# Substitutions in a nanobody against an HPt domain-containing protein

Target, the HPt domain-containing protein from Croceibacter atlanticus: MYNLNDIKDIANGDQEFLRTLIKTFIVEVPPDANGLSEAVENGNAALAYQYAHKLKPNLKSFGLNLDFEIGVIENWSERKTEQENAAKASLAISSTIHKVIKSLREDYSL

Starting nanobody, numbered sequentially along the chain: QVQLQESGGGLVQPGGSLRLSCAASGTLANIWIIGWYRQAPGKERELVASISSGGLPYYAESVEGRFTISRDNVKNTLYLQMNSLKPEDTAMYYCRDFSRKSWGQGTQVTVSS

This is the structural model for those sequences.
Amino acid sequence: MYNLNDIKDIANGDQEFLRTLIKTFIVEVPPDANGLSEAVENGNAALAYQYAHKLKPNLKSFGLNLDFEIGVIENWSERKTEQENAAKASLAISSTIHKVIKSLREDYSL
Amino acid sequence: QVQLQESGGGLVQPGGSLRLSCAASGTLANIWIIGWYRQAPGKERELVASISSGGLPYYAESVEGRFTISRDNVKNTLYLQMNSLKPEDTAMYYCRDFSRKSWGQGTQVTVSS
Repeated sequence: MYNLNDIKDIANGDQEFLRTLIKTFIVEVPPDANGLSEAVENGNAALAYQYAHKLKPNLKSFGLNLDFEIGVIENWSERKTEQENAAKASLAISSTIHKVIKSLREDYSL
Repeated sequence: QVQLQESGGGLVQPGGSLRLSCAASGTLANIWIIGWYRQAPGKERELVASISSGGLPYYAESVEGRFTISRDNVKNTLYLQMNSLKPEDTAMYYCRDFSRKSWGQGTQVTVSS
């Protein structure tokens, strides 16, 4: 469900740093995902854009294939999509993040 | 793209201190992981320290306890406070946005008696 090739390239063979990058994702991404979900629920497209934009490089670095869903959120702030579609995208993002974190914790004993 | 500019390097005696700065052209608070690498003559670049947007630091074992990384999101500046410097700390120090694989230009630190 995830791909760590980019993260492993960043760590460049330093296993302690690799584990630190994974821990940082596990600790810091869920609050941002929660912020995104709340912004979408509240109809706050500008704030949702900020959270989506902040999450994008993290999700991409872990190979989560969420570029479409992030794009839906970003387009909502430009009024190119409806709030209902942003809500579906936000749910998909949160669900994927929870599954990936569970797998990362198991795979790396975190 | 965020542009990074290092400064604060110099010549210092063993046991001395230096503070490196890395100025970011964009909003530092939006950079997930930023930090410092160094490269000594004839060696590969090595990680020195990193810090997340949430303030979680990481240090290489060779510098832990001697170096402190911090970020000032108001000034959009990353800092590396280097204490108890040793000759083996001599290197070109680079600032890096780890999320975008961006590098700074580097600042030279030389520790010599």

All structures and outcomes here were computed from models of the interface, not measured.

Trial 1. Y58R/K101L ranked far lower than the starting design, which remained the parent sequence. Tyr58 in CDR2 had rested against target Glu16, Phe17 and Thr20, while Lys101 in CDR3 only grazed target Asp9. The variant could not be placed reliably on the target. Losing the aromatic ring seemed the likelier cause, though the pair did not isolate it.

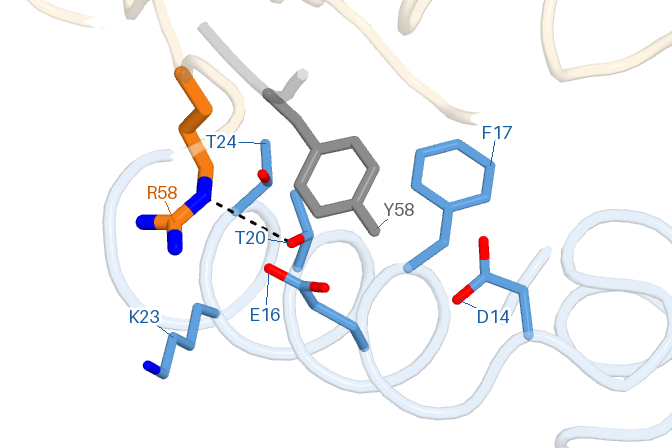
Y58R near target Glu16, Phe17 and Thr20, with the old side chain gray, the new one orange and target residues blue. In every panel, a dashed line is a polar contact in that particular model; the discussion ignores those that don't recur across predictions.

Trial 2. W32L/L56I outperformed the parent sequence in silico and replaced it. In CDR1, Trp32 had contacted target Ile7, Thr24, Phe25, Asn58 and Phe62; the smaller Leu32 met Thr24, Val29 and Asn58. In CDR2, Ile56 largely gave up leucine's contact with target Glu28. Meanwhile, binder Ser53 gained backbone and side-chain hydrogen bonds to Glu28, and binder Asn30 reached target Lys54. These gains may have outweighed the lost packing.

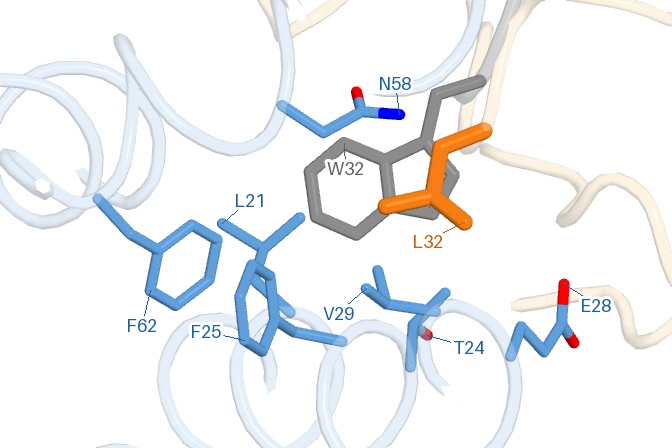
W32L among target Thr24, Phe25, Val29, Asn58 and Phe62.

Trial 3. I56L/Y58Q/S99K was predicted to destabilize the complex severely. It restored Leu56, removed the Tyr58 ring and its hydroxyl, by now hydrogen-bonded to target Asp14, and put a long, charged lysine where CDR3 Ser99 had touched target Pro57 and bonded to Asn58. No dependable binding mode emerged, so the damage could not be apportioned.

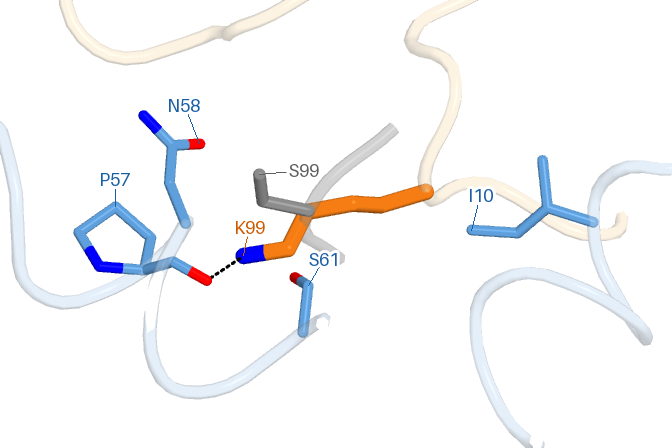
S99K beside target Pro57, Asn58 and Ser61.

Trial 4. With Y58K/F98V, computed binding went down sharply. Both original rings had leaned on target Phe17, and Phe98 in CDR3 also met target Ile10. The variant's placement was uncertain, but taking both aromatic partners from Phe17 plausibly left that hydrophobic surface poorly covered.

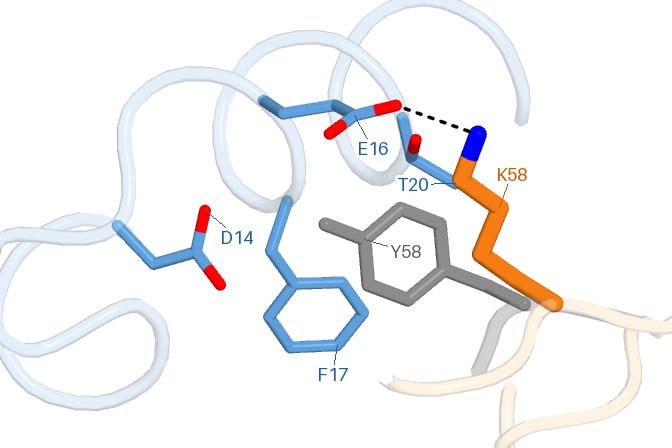
Y58K beside target Asp14, Glu16, Phe17 and Thr20.

Trial 5. L32V/S53P/S99A underperformed the parent sequence in silico. Val32 met target Pro57 instead of leucine's partners, and Ala99, lacking a hydroxyl, lost the hydrogen bond to target Asn58. Pro53, which has neither a hydroxyl nor a backbone NH, lost serine's bonds to target Glu28. New contacts from binder Ile56 to target Val27 and Glu28 apparently did not compensate.

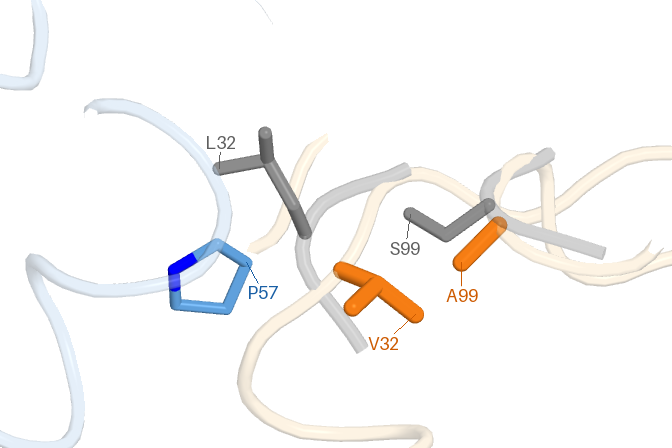
L32V/S99A near target Pro57, with the old binder laid onto the new pose.

Trial 6. S52N/F98R/S99N was expected to hurt badly. In the parent sequence, CDR2 Ser52 hydrogen-bonded to target Glu28, and Ser99 to target Asn58. Both became bulkier, while Arg98 brought a charge to a position facing the nonpolar target Ile10 and Phe17. Any of these could have contributed, and there was no trustworthy structure to distinguish them.

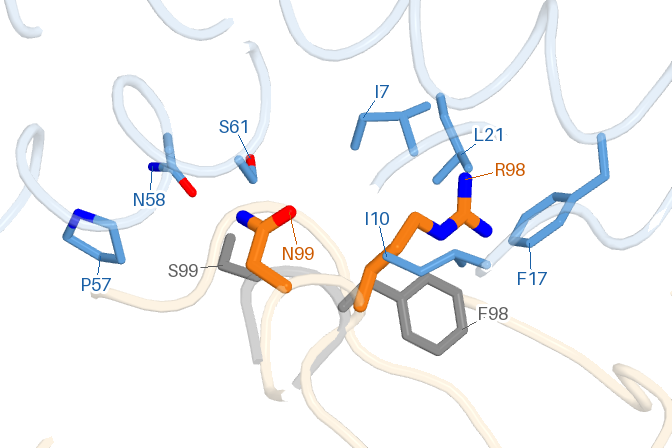
F98R/S99N near target Ile10, Phe17 and Asn58, with the variant laid onto the earlier design's pose.

Trial 7. L32S/G54Y ranked far below the parent sequence. Ser32 traded leucine's packing for a hydrogen bond to target Asn58, and binder Ser99 lost its own bond to that residue. Tyr54 in CDR2 kept the backbone bond to target Glu28 and added side-chain contact. The visible losses thus pointed toward position 32, without clearing the tyrosine.

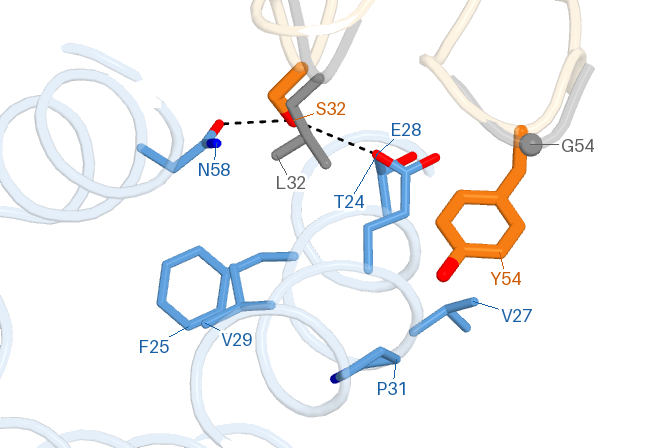
L32S/G54Y with target Thr24, Glu28, Val29 and Asn58.

Trial 8. S52T alone sent computed binding steeply down. Threonine retains a hydroxyl, yet Thr52 lay against target Thr24 instead of bonding to Glu28, and binder Ser53 lost its backbone bond to Glu28 too. An extra methyl group appeared sufficient to disturb this closely fitted polar network.

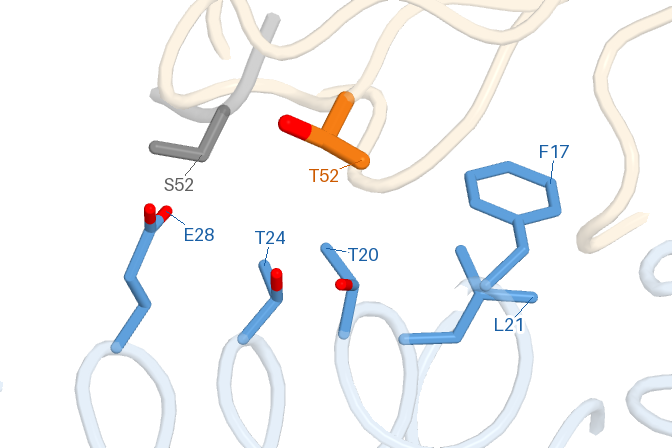
S52T beside target Thr24 and Glu28.

Trial 9. N30Y ranked about level with the parent sequence and was not kept. The CDR1 tyrosine preserved asparagine's contact with target Lys54 and extended to His53. Touching more of the target brought no evident predicted benefit here.

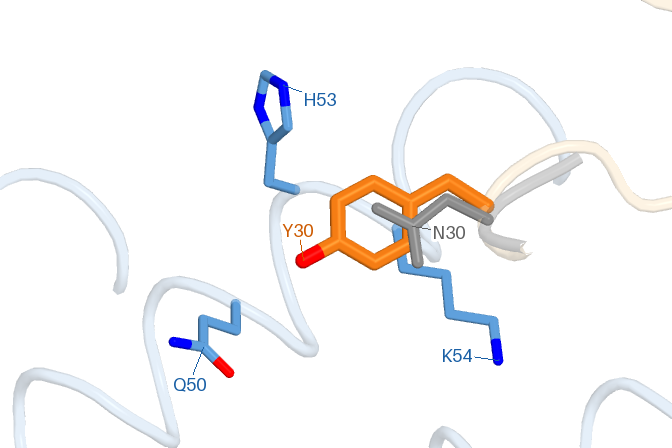
N30Y near target Gln50, His53 and Lys54.

Trial 10. Y58R by itself was predicted to destabilize the complex greatly, leaving no reliable docked arrangement. Arginine might seem a good match for target Asp14 and Glu16, but it apparently could not replace a ring that fitted against Glu16, Phe17 and Thr20 while presenting a hydroxyl to Asp14. This strengthened the suspicion that losing Tyr58 had mattered in trials 1, 3 and 4.

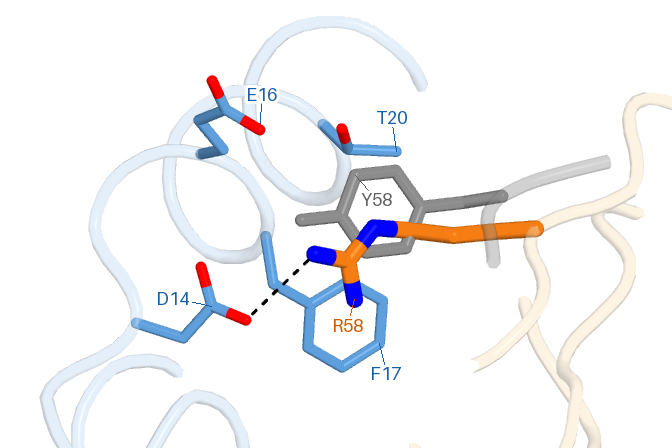
Y58R with target Asp14, Glu16, Phe17 and Thr20.

Trial 11. G54T left computed binding essentially unchanged, so glycine stayed. Thr54 held the backbone bond to target Glu28 and added both packing and a side-chain hydrogen bond. With CDR2 already engaging that glutamate, another donor may have had little to offer.

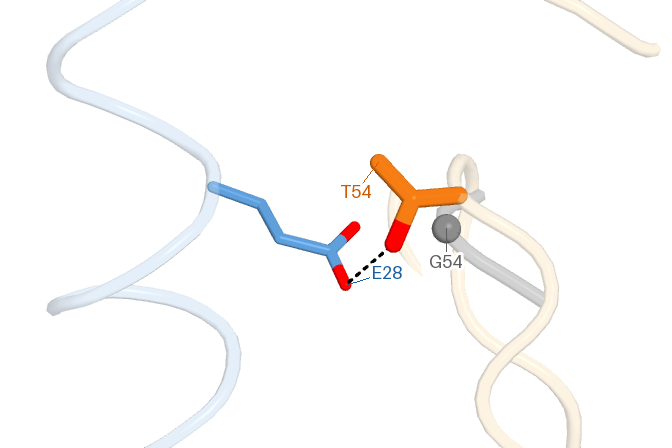
G54T next to target Glu28.

Trial 12. S99I was expected to help, and it entered the parent sequence. Ile99 gave up serine's hydrogen bond to target Asn58, kept contact with Pro57 and reached Ser61. Nonpolar packing seemed worth more here than the bond, perhaps because polar groups must shed water before they can pair.

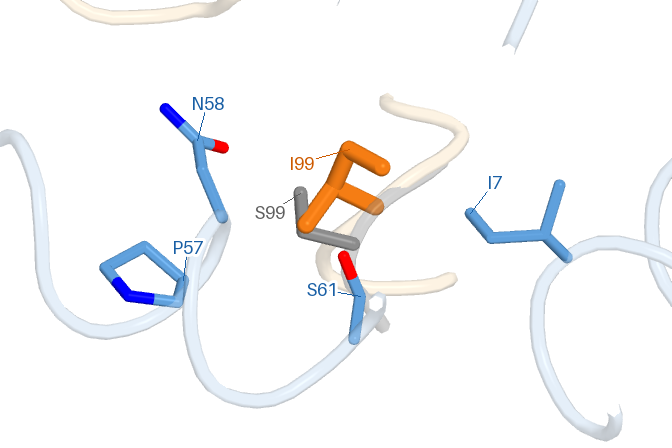
S99I among target Pro57, Asn58 and Ser61.

Trial 13. S52Y/S53K underperformed by a wide margin in silico. Both serines had hydrogen-bonded to target Glu28, and their replacements yielded no credible complex. Although lysine can pair with glutamate, tyrosine probably overfilled a position where even threonine had been costly.

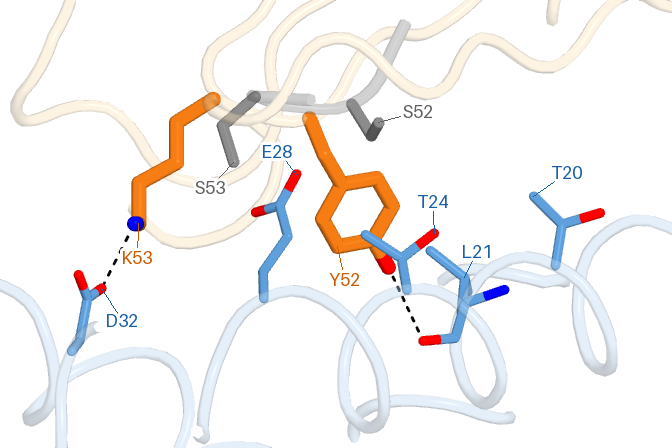
S52Y/S53K near target Thr24, Glu28 and Asp32.

Trial 14. R100W/K101Q ranked lower than the parent sequence. In CDR3, Trp100 contacted target Pro57 as arginine had. Lys101, however, had by this stage formed a salt bridge with target Asp6, whereas neutral Gln101 merely brushed Ile10. The lost charge pair was the more visible explanation, although neither substitution was tested alone.

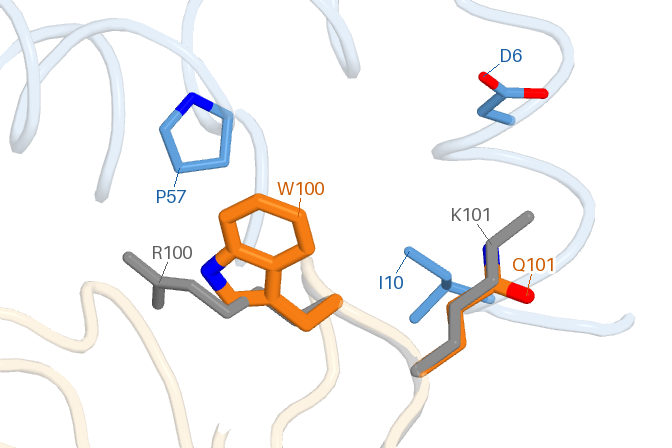
R100W/K101Q with target Asp6, Ile10 and Pro57.

Trial 15. For L32P/S52N/Y58W, computed binding fell a long way. Proline constrained the backbone where Leu32 had met target Thr24 and Asn58, asparagine replaced the serine bonded to target Glu28, and tryptophan lacked the hydroxyl that Tyr58 offered target Asp14. The modelled arrangement was too uncertain to show whether another aromatic residue could serve at position 58.

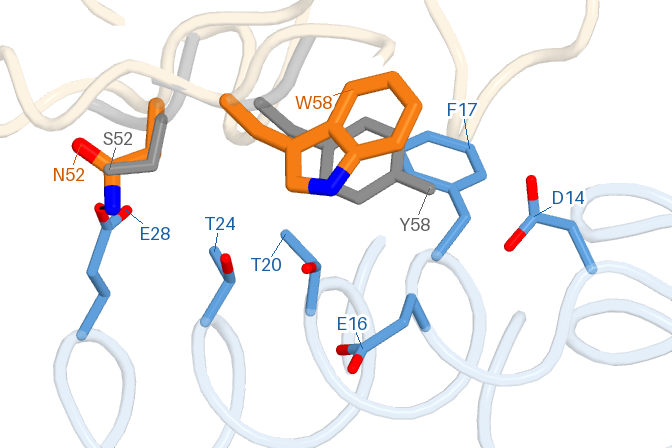
S52N/Y58W near target Asp14, Phe17, Thr20 and Glu28.

Trial 16. L32F was predicted to destabilize the complex. Phe32 kept leucine's contacts with target Thr24 and Asn58 and added Phe25 and Val29, but binder Ser53 lost its backbone bond to target Glu28. That bond had also been absent with Trp32, suggesting that a bulky ring here interfered with the seating of CDR2.

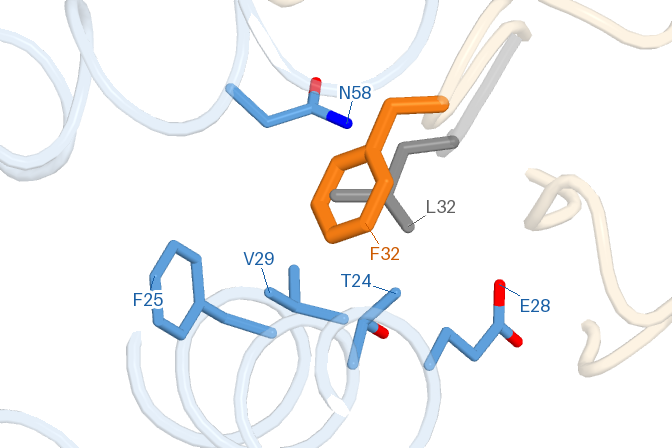
L32F among target Thr24, Phe25, Glu28, Val29 and Asn58.

Trial 17. I99Y underperformed the parent sequence in silico. Tyr99 left target Pro57, contacted Ile7, Asn58, Ser61 and Phe62, and hydrogen-bonded to the backbone of target Leu21. These richer contacts did not explain the decline.

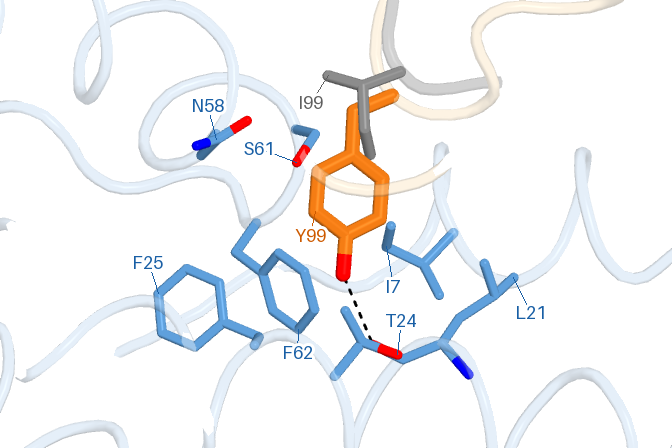
I99Y with target Ile7, Leu21, Asn58, Ser61 and Phe62.

Trial 18. L28M/S53N/F98V ranked higher and became the parent sequence. Met28 in CDR1, like leucine, made no lasting target contact. Asn53 kept the backbone bond to target Glu28 but not serine's side-chain bond. Val98 only skimmed target Ile10, Phe17 and Leu21, where phenylalanine had pressed against the first two. Binder Ile33 gained contact with target Thr24, while Ile99 lost target Ser61. The contacts gave no clear reason for the gain, and no single substitution could be credited.

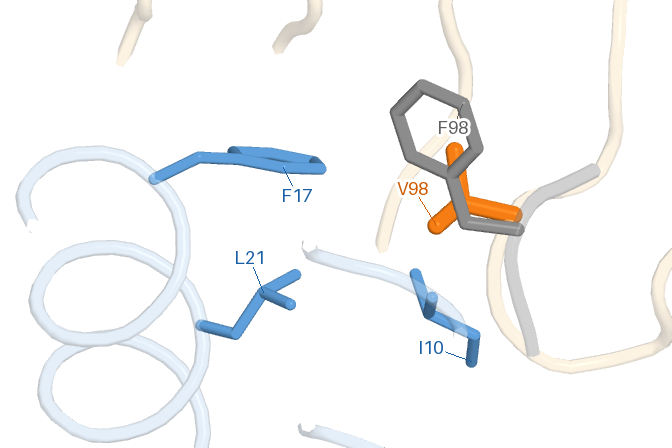
F98V facing target Ile10, Phe17 and Leu21.

Trial 19. S50N/S52L was expected to hurt severely. Leu52 could not supply serine's hydrogen bond to target Glu28, and binder Asn53 lost its backbone bond there as well. Asn50 in CDR2 loosened the contact with target Phe17, and framework Leu47 lost its packing against that ring. Binder Val98 and Ile99 gained contact with target Ile10 and Ser61, respectively, apparently too little to offset these losses.

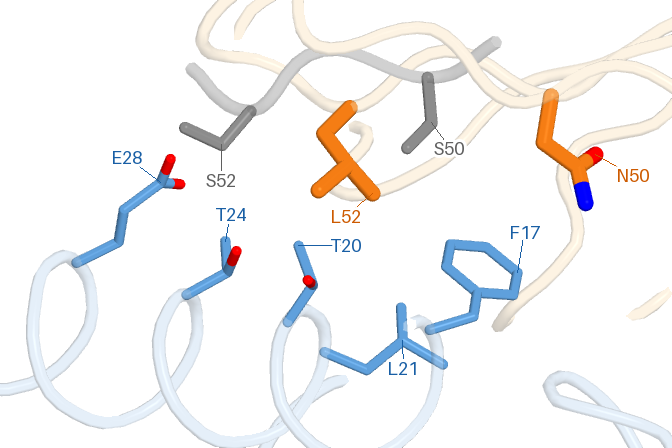
S50N/S52L near target Phe17, Thr20, Leu21, Thr24 and Glu28.

The best design came from trial 18. It carried L28M/W32L/S53N/L56I/F98V/S99I, ranked far higher than the start and had a confidently predicted interface.

Final sequence: QVQLQESGGGLVQPGGSLRLSCAASGTMANILIIGWYRQAPGKERELVASISNGGIPYYAESVEGRFTISRDNVKNTLYLQMNSLKPEDTAMYYCRDVIRKSWGQGTQVTVSS

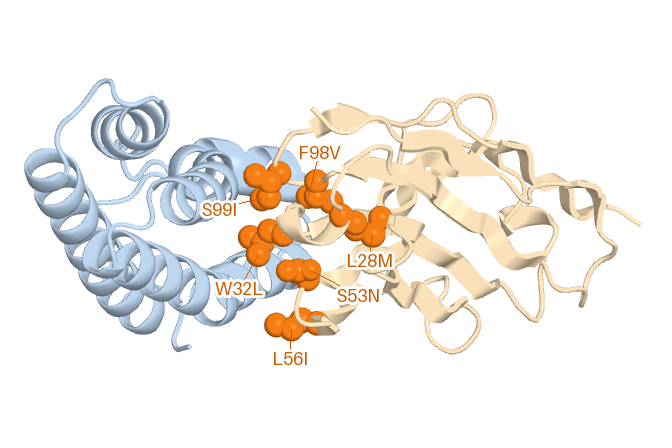
The whole final complex, with the target pale blue, the binder pale orange and side chains that differ from the start as orange spheres.

Against this target, the predictions favored a binder anchored at target Glu28 and Phe17. Glu28 called for a small hydrogen-bonding Ser52, supported by the backbone of binder residues 53 and 54, whose side chains had more latitude. Phe17 was covered by binder Leu47, Ser50 and Tyr58, with the tyrosine also bonding to target Asp14. Every variant that replaced Ser52 or Tyr58 ranked far lower, including a single substitution at each.

Around these anchors, the models preferred medium-sized aliphatic side chains: Leu32 against target Thr24 and Asn58, and Ile99 against target Pro57. The unchanged Ile33 covered target Leu21 and Thr24. Lys101 appeared worth keeping for its salt bridge to target Asp6, while position 98 did not need a ring in the final context. The predictions argued against enlarging residue 52, putting a positive charge at 58, or placing aromatic rings at 32 or 99, even where those rings touched more of the target.